# A helical minibinder against a YceI-like protein

The surface covered by the binder is mostly loop, with help from short helices and strands: a stretch rich in glycine, methionine and phenylalanine runs beside a more polar patch bearing histidine and arginine. It belongs to a lipid/polyisoprenoid-binding YceI-like domain-containing protein from a Rhodospirillaceae bacterium.

Target sequence: MLAGTVLTRTVQRFLAADYPIDPAHSSVNFRIDHNGFSSIWGRVNEGSGTISFDPADPESASINLVIQADSVDTNHADRNNHLRSPDFFNTAEFPEITFVSTAVEVTGDNTANVAGDLTMMGVTKEVVFATTFNQVGGFSWAPDTEVVGFSASGTVDRTEFGMMFGVGGLGSEVQVNFEVEAN

Starting binder: MYTMDDFPDLKSKLEELSKYMTQYFDSGLKVSEDGEDGYPTKEEYENFQELNKQYQKLLRKRNQ

The two are predicted to dock like this:
């Protein structure tokens, strides 16, 4: 299977495959305006998924993410509990937030627009994330490892999913960032 | 009692009511039973919750 390589890296053996997301080195982050004074930042700490990626054909990539809404973390326990309630995520009824890619359009040497179906609170909407392919390969201290890394960002209008609490003061547009390592 | 014909008005009504709820969020996310300073009354909050529930139902119906 794995013919010898001239290089110390294993990147030439990177084939089109499904790479499980590494939760220890991945994050889902968000920020929202608070009455024009500042932003509130948060994370959704528990998630899983896979990336299918072929560096020779990046537009064939696909992404499937499942994020556990009750793992929301804004560094404030009472706020986190409120965010889990029917006023926000309603995690008792809708425990999962999912993203399933539908198209990848290359925009630059290491950038693409990733379109997909975001499902949140039982509502599905197409969203697009501006995505940067950062690296594939191994760590300098472990060059035989095969890791793929991406950063993605976009905005989501929470009112389109029915999350209306606080709109008018707390922003309706949520800035979203994903940092992903998969192996 | 809301239908898809009411959808734009319902969203607008929720936006107006929801601006009042922002003070609620600003005050540490307390749920008030008696309308403490800066919080809606329990009745006002429950009316918002019911209206928002109807909006969410219409969104899911429209979204299939």
């Amino acid at each position: 299977m794995l013919a010898g390589t001239v290089l110390t890296r294993t990147v030439q053996r990177f084939l089109a495959a499904d790479y499980p997301i590494d939760p220890a080195h991945s994050s889902v982050n968000f920020r929202i305006d608070h009455n024009g004074f500042s932003s509130i930042w948060g994370r959704v700490n528990e998630g899983s998924g896979t990336i299918s990626f072929d560096p020779a054909d990046p537009e064939s990539a696909s992404i499937n993410l499942v994020i556990q809404a009750d793992s929301v973390d804004t560094n404030h326990a009472d706020r986190n509990n409120h965010l889990r309630s029917p006023d926000f995520f309603n995690t008792a009824e809708f425990p999962e937030i999912t993203f399933v890619s539908t198209a990848v359009e290359v925009t630059g040497d290491n950038t693409a627009n990733v379109a997909g179906d975001l499902t949140m609170m039982g509502v599905t909407k197409e969203v697009v994330f501006a995505t940067t392919f950062n690296q594939v390969g191994g760590f300098s201290w472990a060059p035989d490892t095969e890791v793929v890394g991406f950063s993605a960002s976009g905005t989501v209008d929470r009112t389109e999913f029915g999350m209306m609490f606080g709109v008018g003061g707390l922003g309706s547009e949520v800035q979203v960032n994903f940092e992903v390592e998969a192996n | 009692m809301y239908t898809m014909d009411d959808f734009p008005d319902l969203k607008s009504k929720l936006e107006e009511l929801s601006k009042y709820m922002t003070q609620y969020f600003d005050s540490g996310l307390k749920v008030s039973e008696d309308g403490e300073d800066g919080y809606p009354t329990k009745e006002e909050y429950e009316n918002f919750q019911e209206l928002n529930k109807q909006y969410q139902k219409l969104l899911r119906k429209r979204n299939q």

All structures and effects described here are computational predictions, scored where the two chains meet, and none is measured. Each design mutates the best one so far, called the parent. The three-helix binder has 64 residues, so higher numbers always belong to the target; target residues with lower numbers are identified as such.

## Helices 1 and 2 and their loops

The first design, M21W with L29E, scores far above the starting binder and becomes the parent. In the loop before helix 2, Trp21 lies against Phe165 as methionine did, perhaps offering a better aromatic partner. Glu29, in the loop after it, gives up leucine's contact with His82, which now hydrogen-bonds to the backbone of Tyr24. Lys11 also gains a salt bridge to Glu160. Neither mutation can be credited alone.

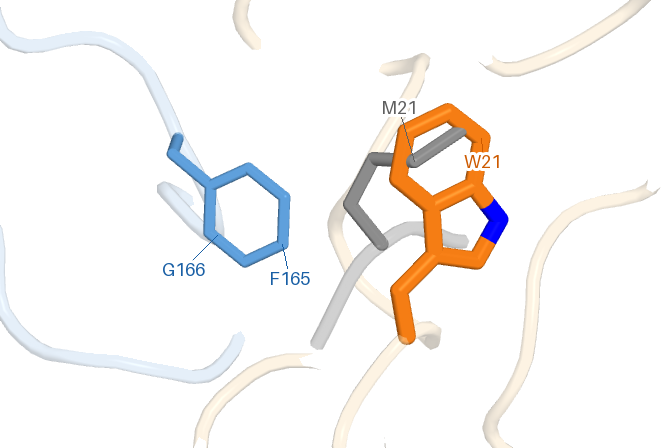
M21W beside the target's Phe165 and Gly166, with the old side chain gray, the new one orange and target residues blue. The close-ups each come from a single predicted structure, whose polar contacts are dashed; the text goes by what most predictions agree on, which may be fewer bonds.

D6E with Y24S scores above that parent and replaces it. Position 6 has no lasting target contact in either form. On helix 2, Ser24 keeps the backbone hydrogen bond to His82 but sheds tyrosine's packing against His82 and Phe165. That ring appears dispensable, although the contacts do not explain the gain.

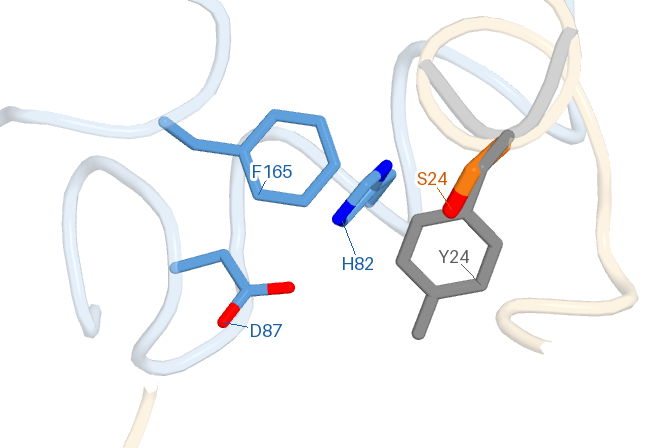
Y24S with the target's His82, Asp87 and Phe165.

Combining F7I, K11Y, S27E and E29G gives a design that scores above the parent, and all four are carried forward. On helix 1, Tyr11 trades lysine's bonds to Thr159 and Glu160 for packing on Thr159 and Met164. Gly29 adds a backbone hydrogen bond to His82, possibly because glycine lets the loop turn more freely. Position 7 stays clear of the target, and position 27 still only grazes Asp78.

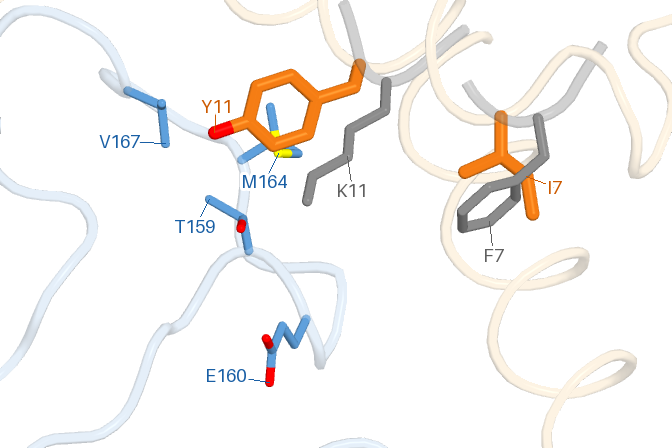
K11Y and F7I with the target's Thr159, Glu160, Met164 and Val167.

## Helix 3 and the middle of the interface

Y55H, L59H, R60T and N63Y together score far below the parent, and no reliable complex is predicted. All four alter helix 3. In the parent, Tyr55 covers Gly162 and Met164, Leu59 meets Phe161, and Arg60 rests on Phe94 and Gly122. Tyr55, Arg60 and Asn63 also hydrogen-bond to the backbone of Thr159, Met121 and Thr124, respectively. Disturbing this whole row plausibly unseats the helix.

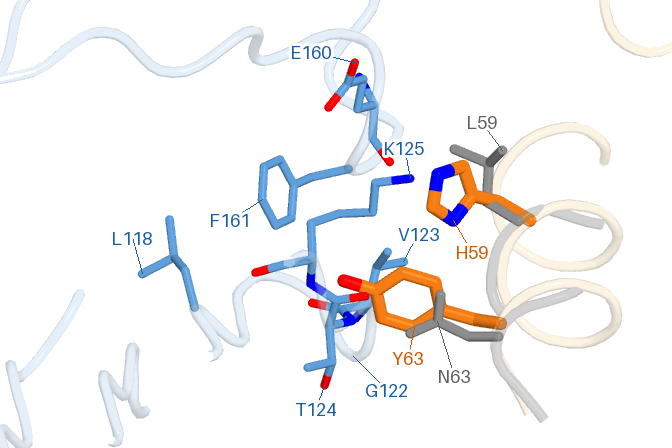
L59H and N63Y laid onto the parent's pose, near the target's Val123, Thr124, Lys125 and Phe161.

D26T with F48V also scores far below the parent, leaving the binder's placement uncertain. Threonine lacks the charge with which Asp26, on helix 2, pairs with Arg79. Valine has much less reach than Phe48, which extends from helix 3 to Met164 and Phe165. Either loss could be responsible.

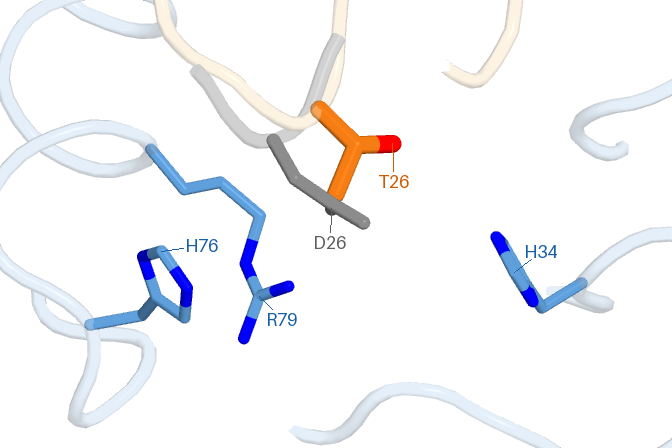
D26T laid onto the parent's pose, with the target's His34, His76 and Arg79.

The design carrying L14F, T22S, N52I and Y55S scores far below the parent, with no dependable docking. Thr22 and Asn52 only skim the target in the parent, whereas Leu14 and Tyr55 both press on Met164. Phenylalanine may crowd that methionine, while serine has neither tyrosine's covering ring nor its reach toward the Thr159 backbone.

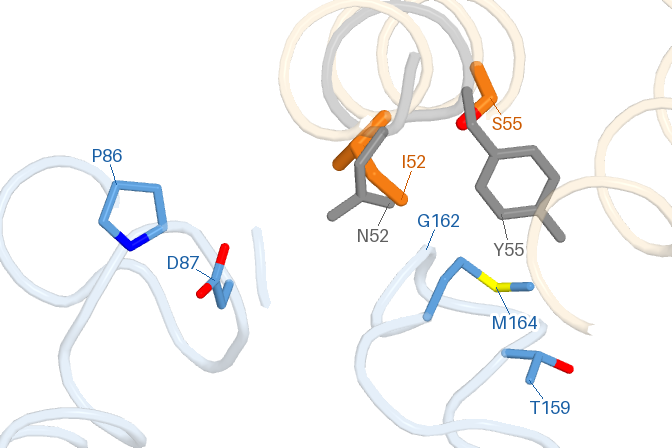
N52I and Y55S with the target's Pro86, Asp87, Thr159, Gly162 and Met164.

## Helices 1 and 2, from Arg79 to Gly168

E15D with D26N scores below the parent. The shorter Asp15, on helix 1, loses glutamate's packing on Val167 and Gly168. Neutral Asn26 hydrogen-bonds to the target's Asn35 and no longer holds Arg79. Phe25 leaves Arg79 and the target's Ile40, and Trp21 leaves Phe165, suggesting a shift that new backbone bonds from Ser18 do not offset.

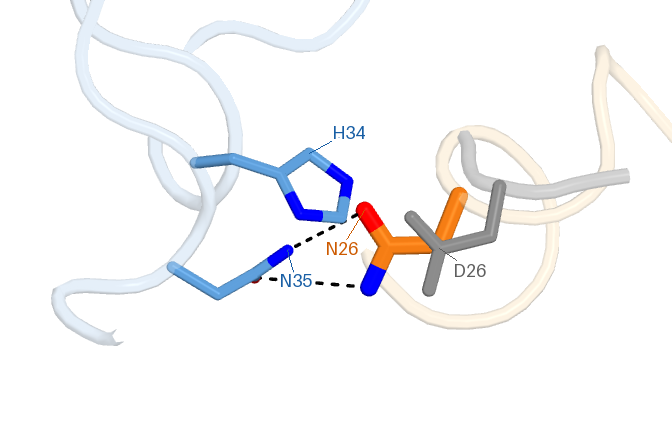
D26N near the target's His34 and Asn35, with the old binder laid onto the new pose.

Two isoleucines, L14I and T22I, yield a design scoring below the parent. Ile14 still meets Met164, and Ile22, at the start of helix 2, packs on the target's Asn35. However, the backbone bonds from Phe25 to His82 and from Asp26 to Arg79 disappear, so the added contact may come at the expense of the helix's seating.

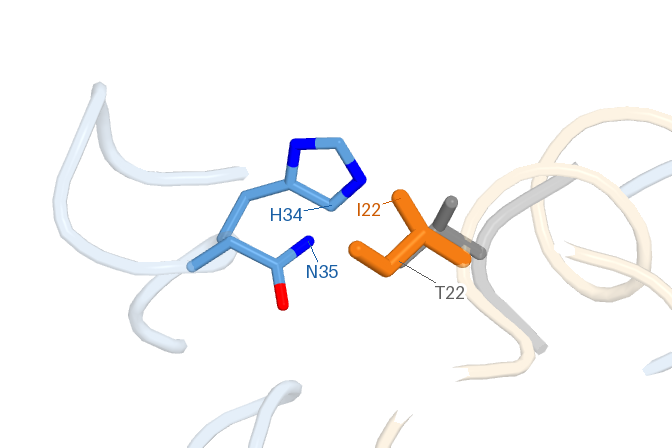
T22I with the target's His34 and Asn35.

With Y11K and G29V, the design scores below the parent. Lys11 recovers its bonds to Thr159 and Glu160 while packing on Thr159 and Met164, but Val29 loses the backbone bond to His82. Since position 11 stays well engaged, the loop is the likelier cause: of the residues tried at 29, only glycine makes that bond.

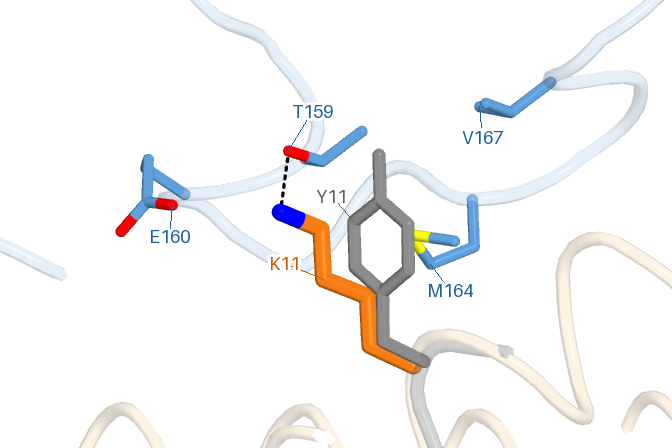
Y11K with the target's Thr159, Glu160, Met164 and Val167.

K19D plus F25I scores far below the parent and has no trustworthy predicted arrangement. The parent's Lys19, in the loop after helix 1, leans on Gly168, while Phe25 sits among Arg79, Phe88, Leu170 and the target's Ile40. Isoleucine is probably too small to fill this largely hydrophobic site, though the charge reversal at 19 may contribute.

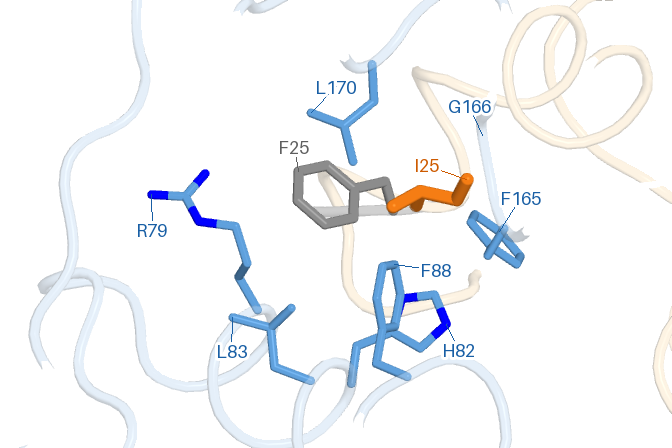
F25I laid onto the parent's pose, among the target's Arg79, His82, Phe88 and Leu170.

## Around the Thr159–Phe165 stretch and its neighbors

Y11W, W21Y, F48M and L59F jointly score far below the parent. Trp11 keeps tyrosine's partners, and Phe59 spreads from Phe161 onto Val123, Glu160 and Gly162. Yet Tyr21 loses Phe165, Met48 loses Met164, and Phe25 slips from Arg79 and the target's Ile40. Broader contact at the end of helix 3 seems not to compensate for a looser center.

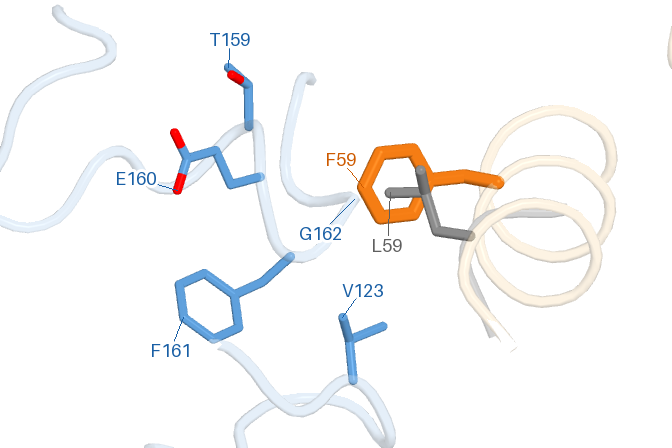
L59F with the target's Val123, Thr159, Glu160, Phe161 and Gly162.

Pairing W21Y with D26A produces a design that scores far below the parent. Here Tyr21 does reach Phe165. Ala26 exchanges the salt bridge and backbone bond to Arg79 for a backbone bond to His76, and Phe25 loses its bond to His82. This points toward the missing aspartate, without excluding the smaller ring at 21.

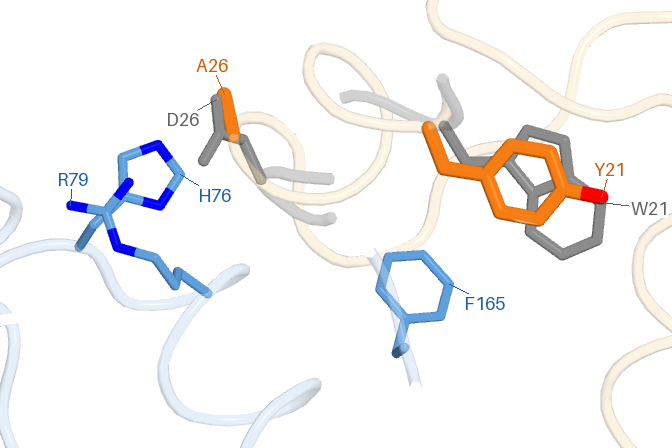
D26A and W21Y with the target's His76, Arg79 and Phe165.

Y11Q with E27P scores below the parent. Gln11 hydrogen-bonds to Thr159 instead of packing on it, and stays against Met164. Pro27 brushes Asp78 as glutamate did, but neighboring Asp26 loses its backbone bond to Arg79. Proline, which lacks an amide hydrogen, may distort helix 2.

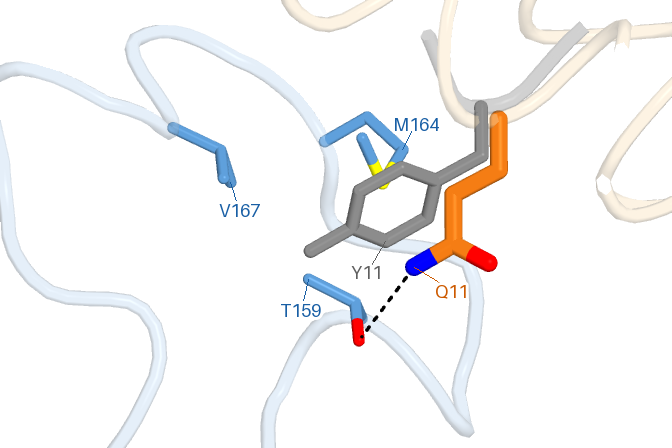
Y11Q with the target's Thr159, Met164 and Val167.

The Y55K and N63L design scores far below the parent, and the prediction cannot place it with confidence. Lysine replaces the flat ring over Gly162 and Met164 with a flexible, charged chain. Leucine lacks the amide that suits Asn63 to the Thr124 backbone. Both mutations plausibly loosen helix 3.

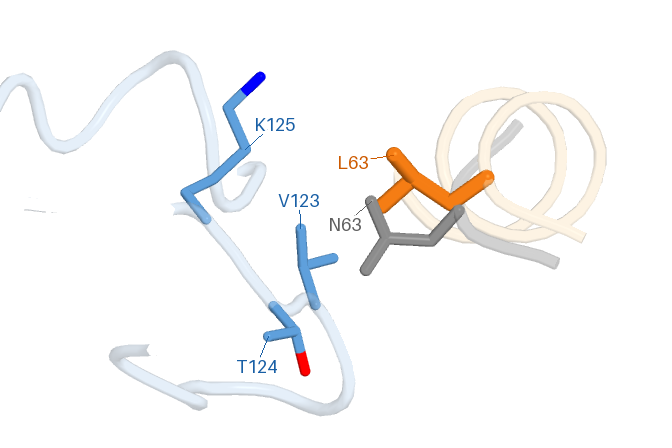
N63L laid onto the parent's pose, with the target's Val123, Thr124 and Lys125.

K19Y with Q56R scores about level with the parent, which is retained. Tyr19 rests on Gly168 just as lysine does. On helix 3, Arg56 keeps glutamine's contacts with Gly162, adds hydrogen bonds to the Pro86 and Asp87 backbone, and packs on Met121. These extra contacts bring no net advantage, for reasons the model leaves unclear.

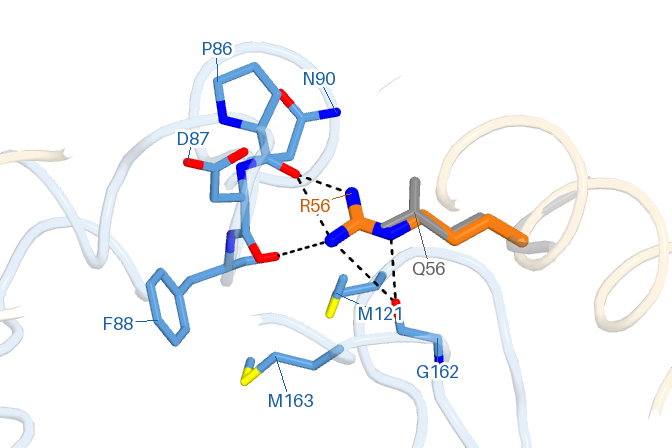
Q56R with the target's Pro86, Asp87, Met121 and Gly162.

## The interface as a whole

The best design overall is the third, carrying D6E, F7I, K11Y, M21W, Y24S, S27E and L29G relative to the start. It scores far above the starting binder, and its interface is predicted with confidence.

Final binder: MYTMDEIPDLYSKLEELSKYWTQSFDEGGKVSEDGEDGYPTKEEYENFQELNKQYQKLLRKRNQ

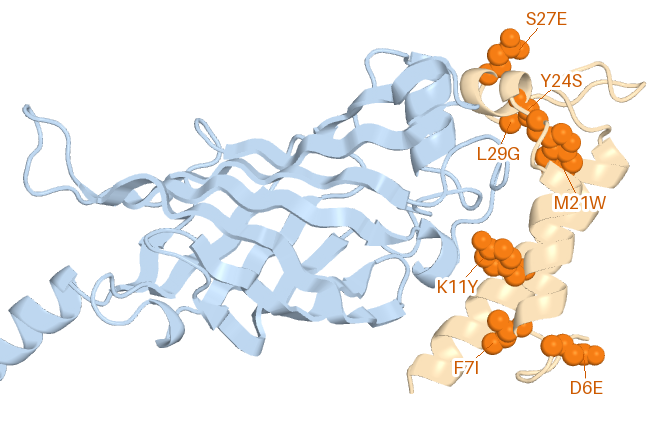
The final complex, target pale blue and binder pale orange, with side chains that differ from the start as orange spheres.

Because mutations come in groups, preferences at single positions remain inferences. The predictions favor large nonpolar or aromatic side chains around Met164 and Phe165, supplied by the binder's Tyr11, Leu14, Trp21, Phe48 and Tyr55. On helix 2 they favor Phe25 in the hydrophobic site by Phe88 and Leu170, and an acidic residue at 26 facing Arg79, followed by a loop glycine at 29 whose backbone reaches His82. On helix 3, they favor keeping Leu59 against Phe161, with Tyr55, Arg60 and Asn63 hydrogen-bonding to the target's backbone.

Position 24 can be small, and positions 19 and 56 appear to tolerate some change. The changes to avoid, on these predictions, are shrinking the central aromatic residues, neutralizing Asp26, putting proline in helix 2, and adding peripheral contacts at the cost of those with Arg79 and His82.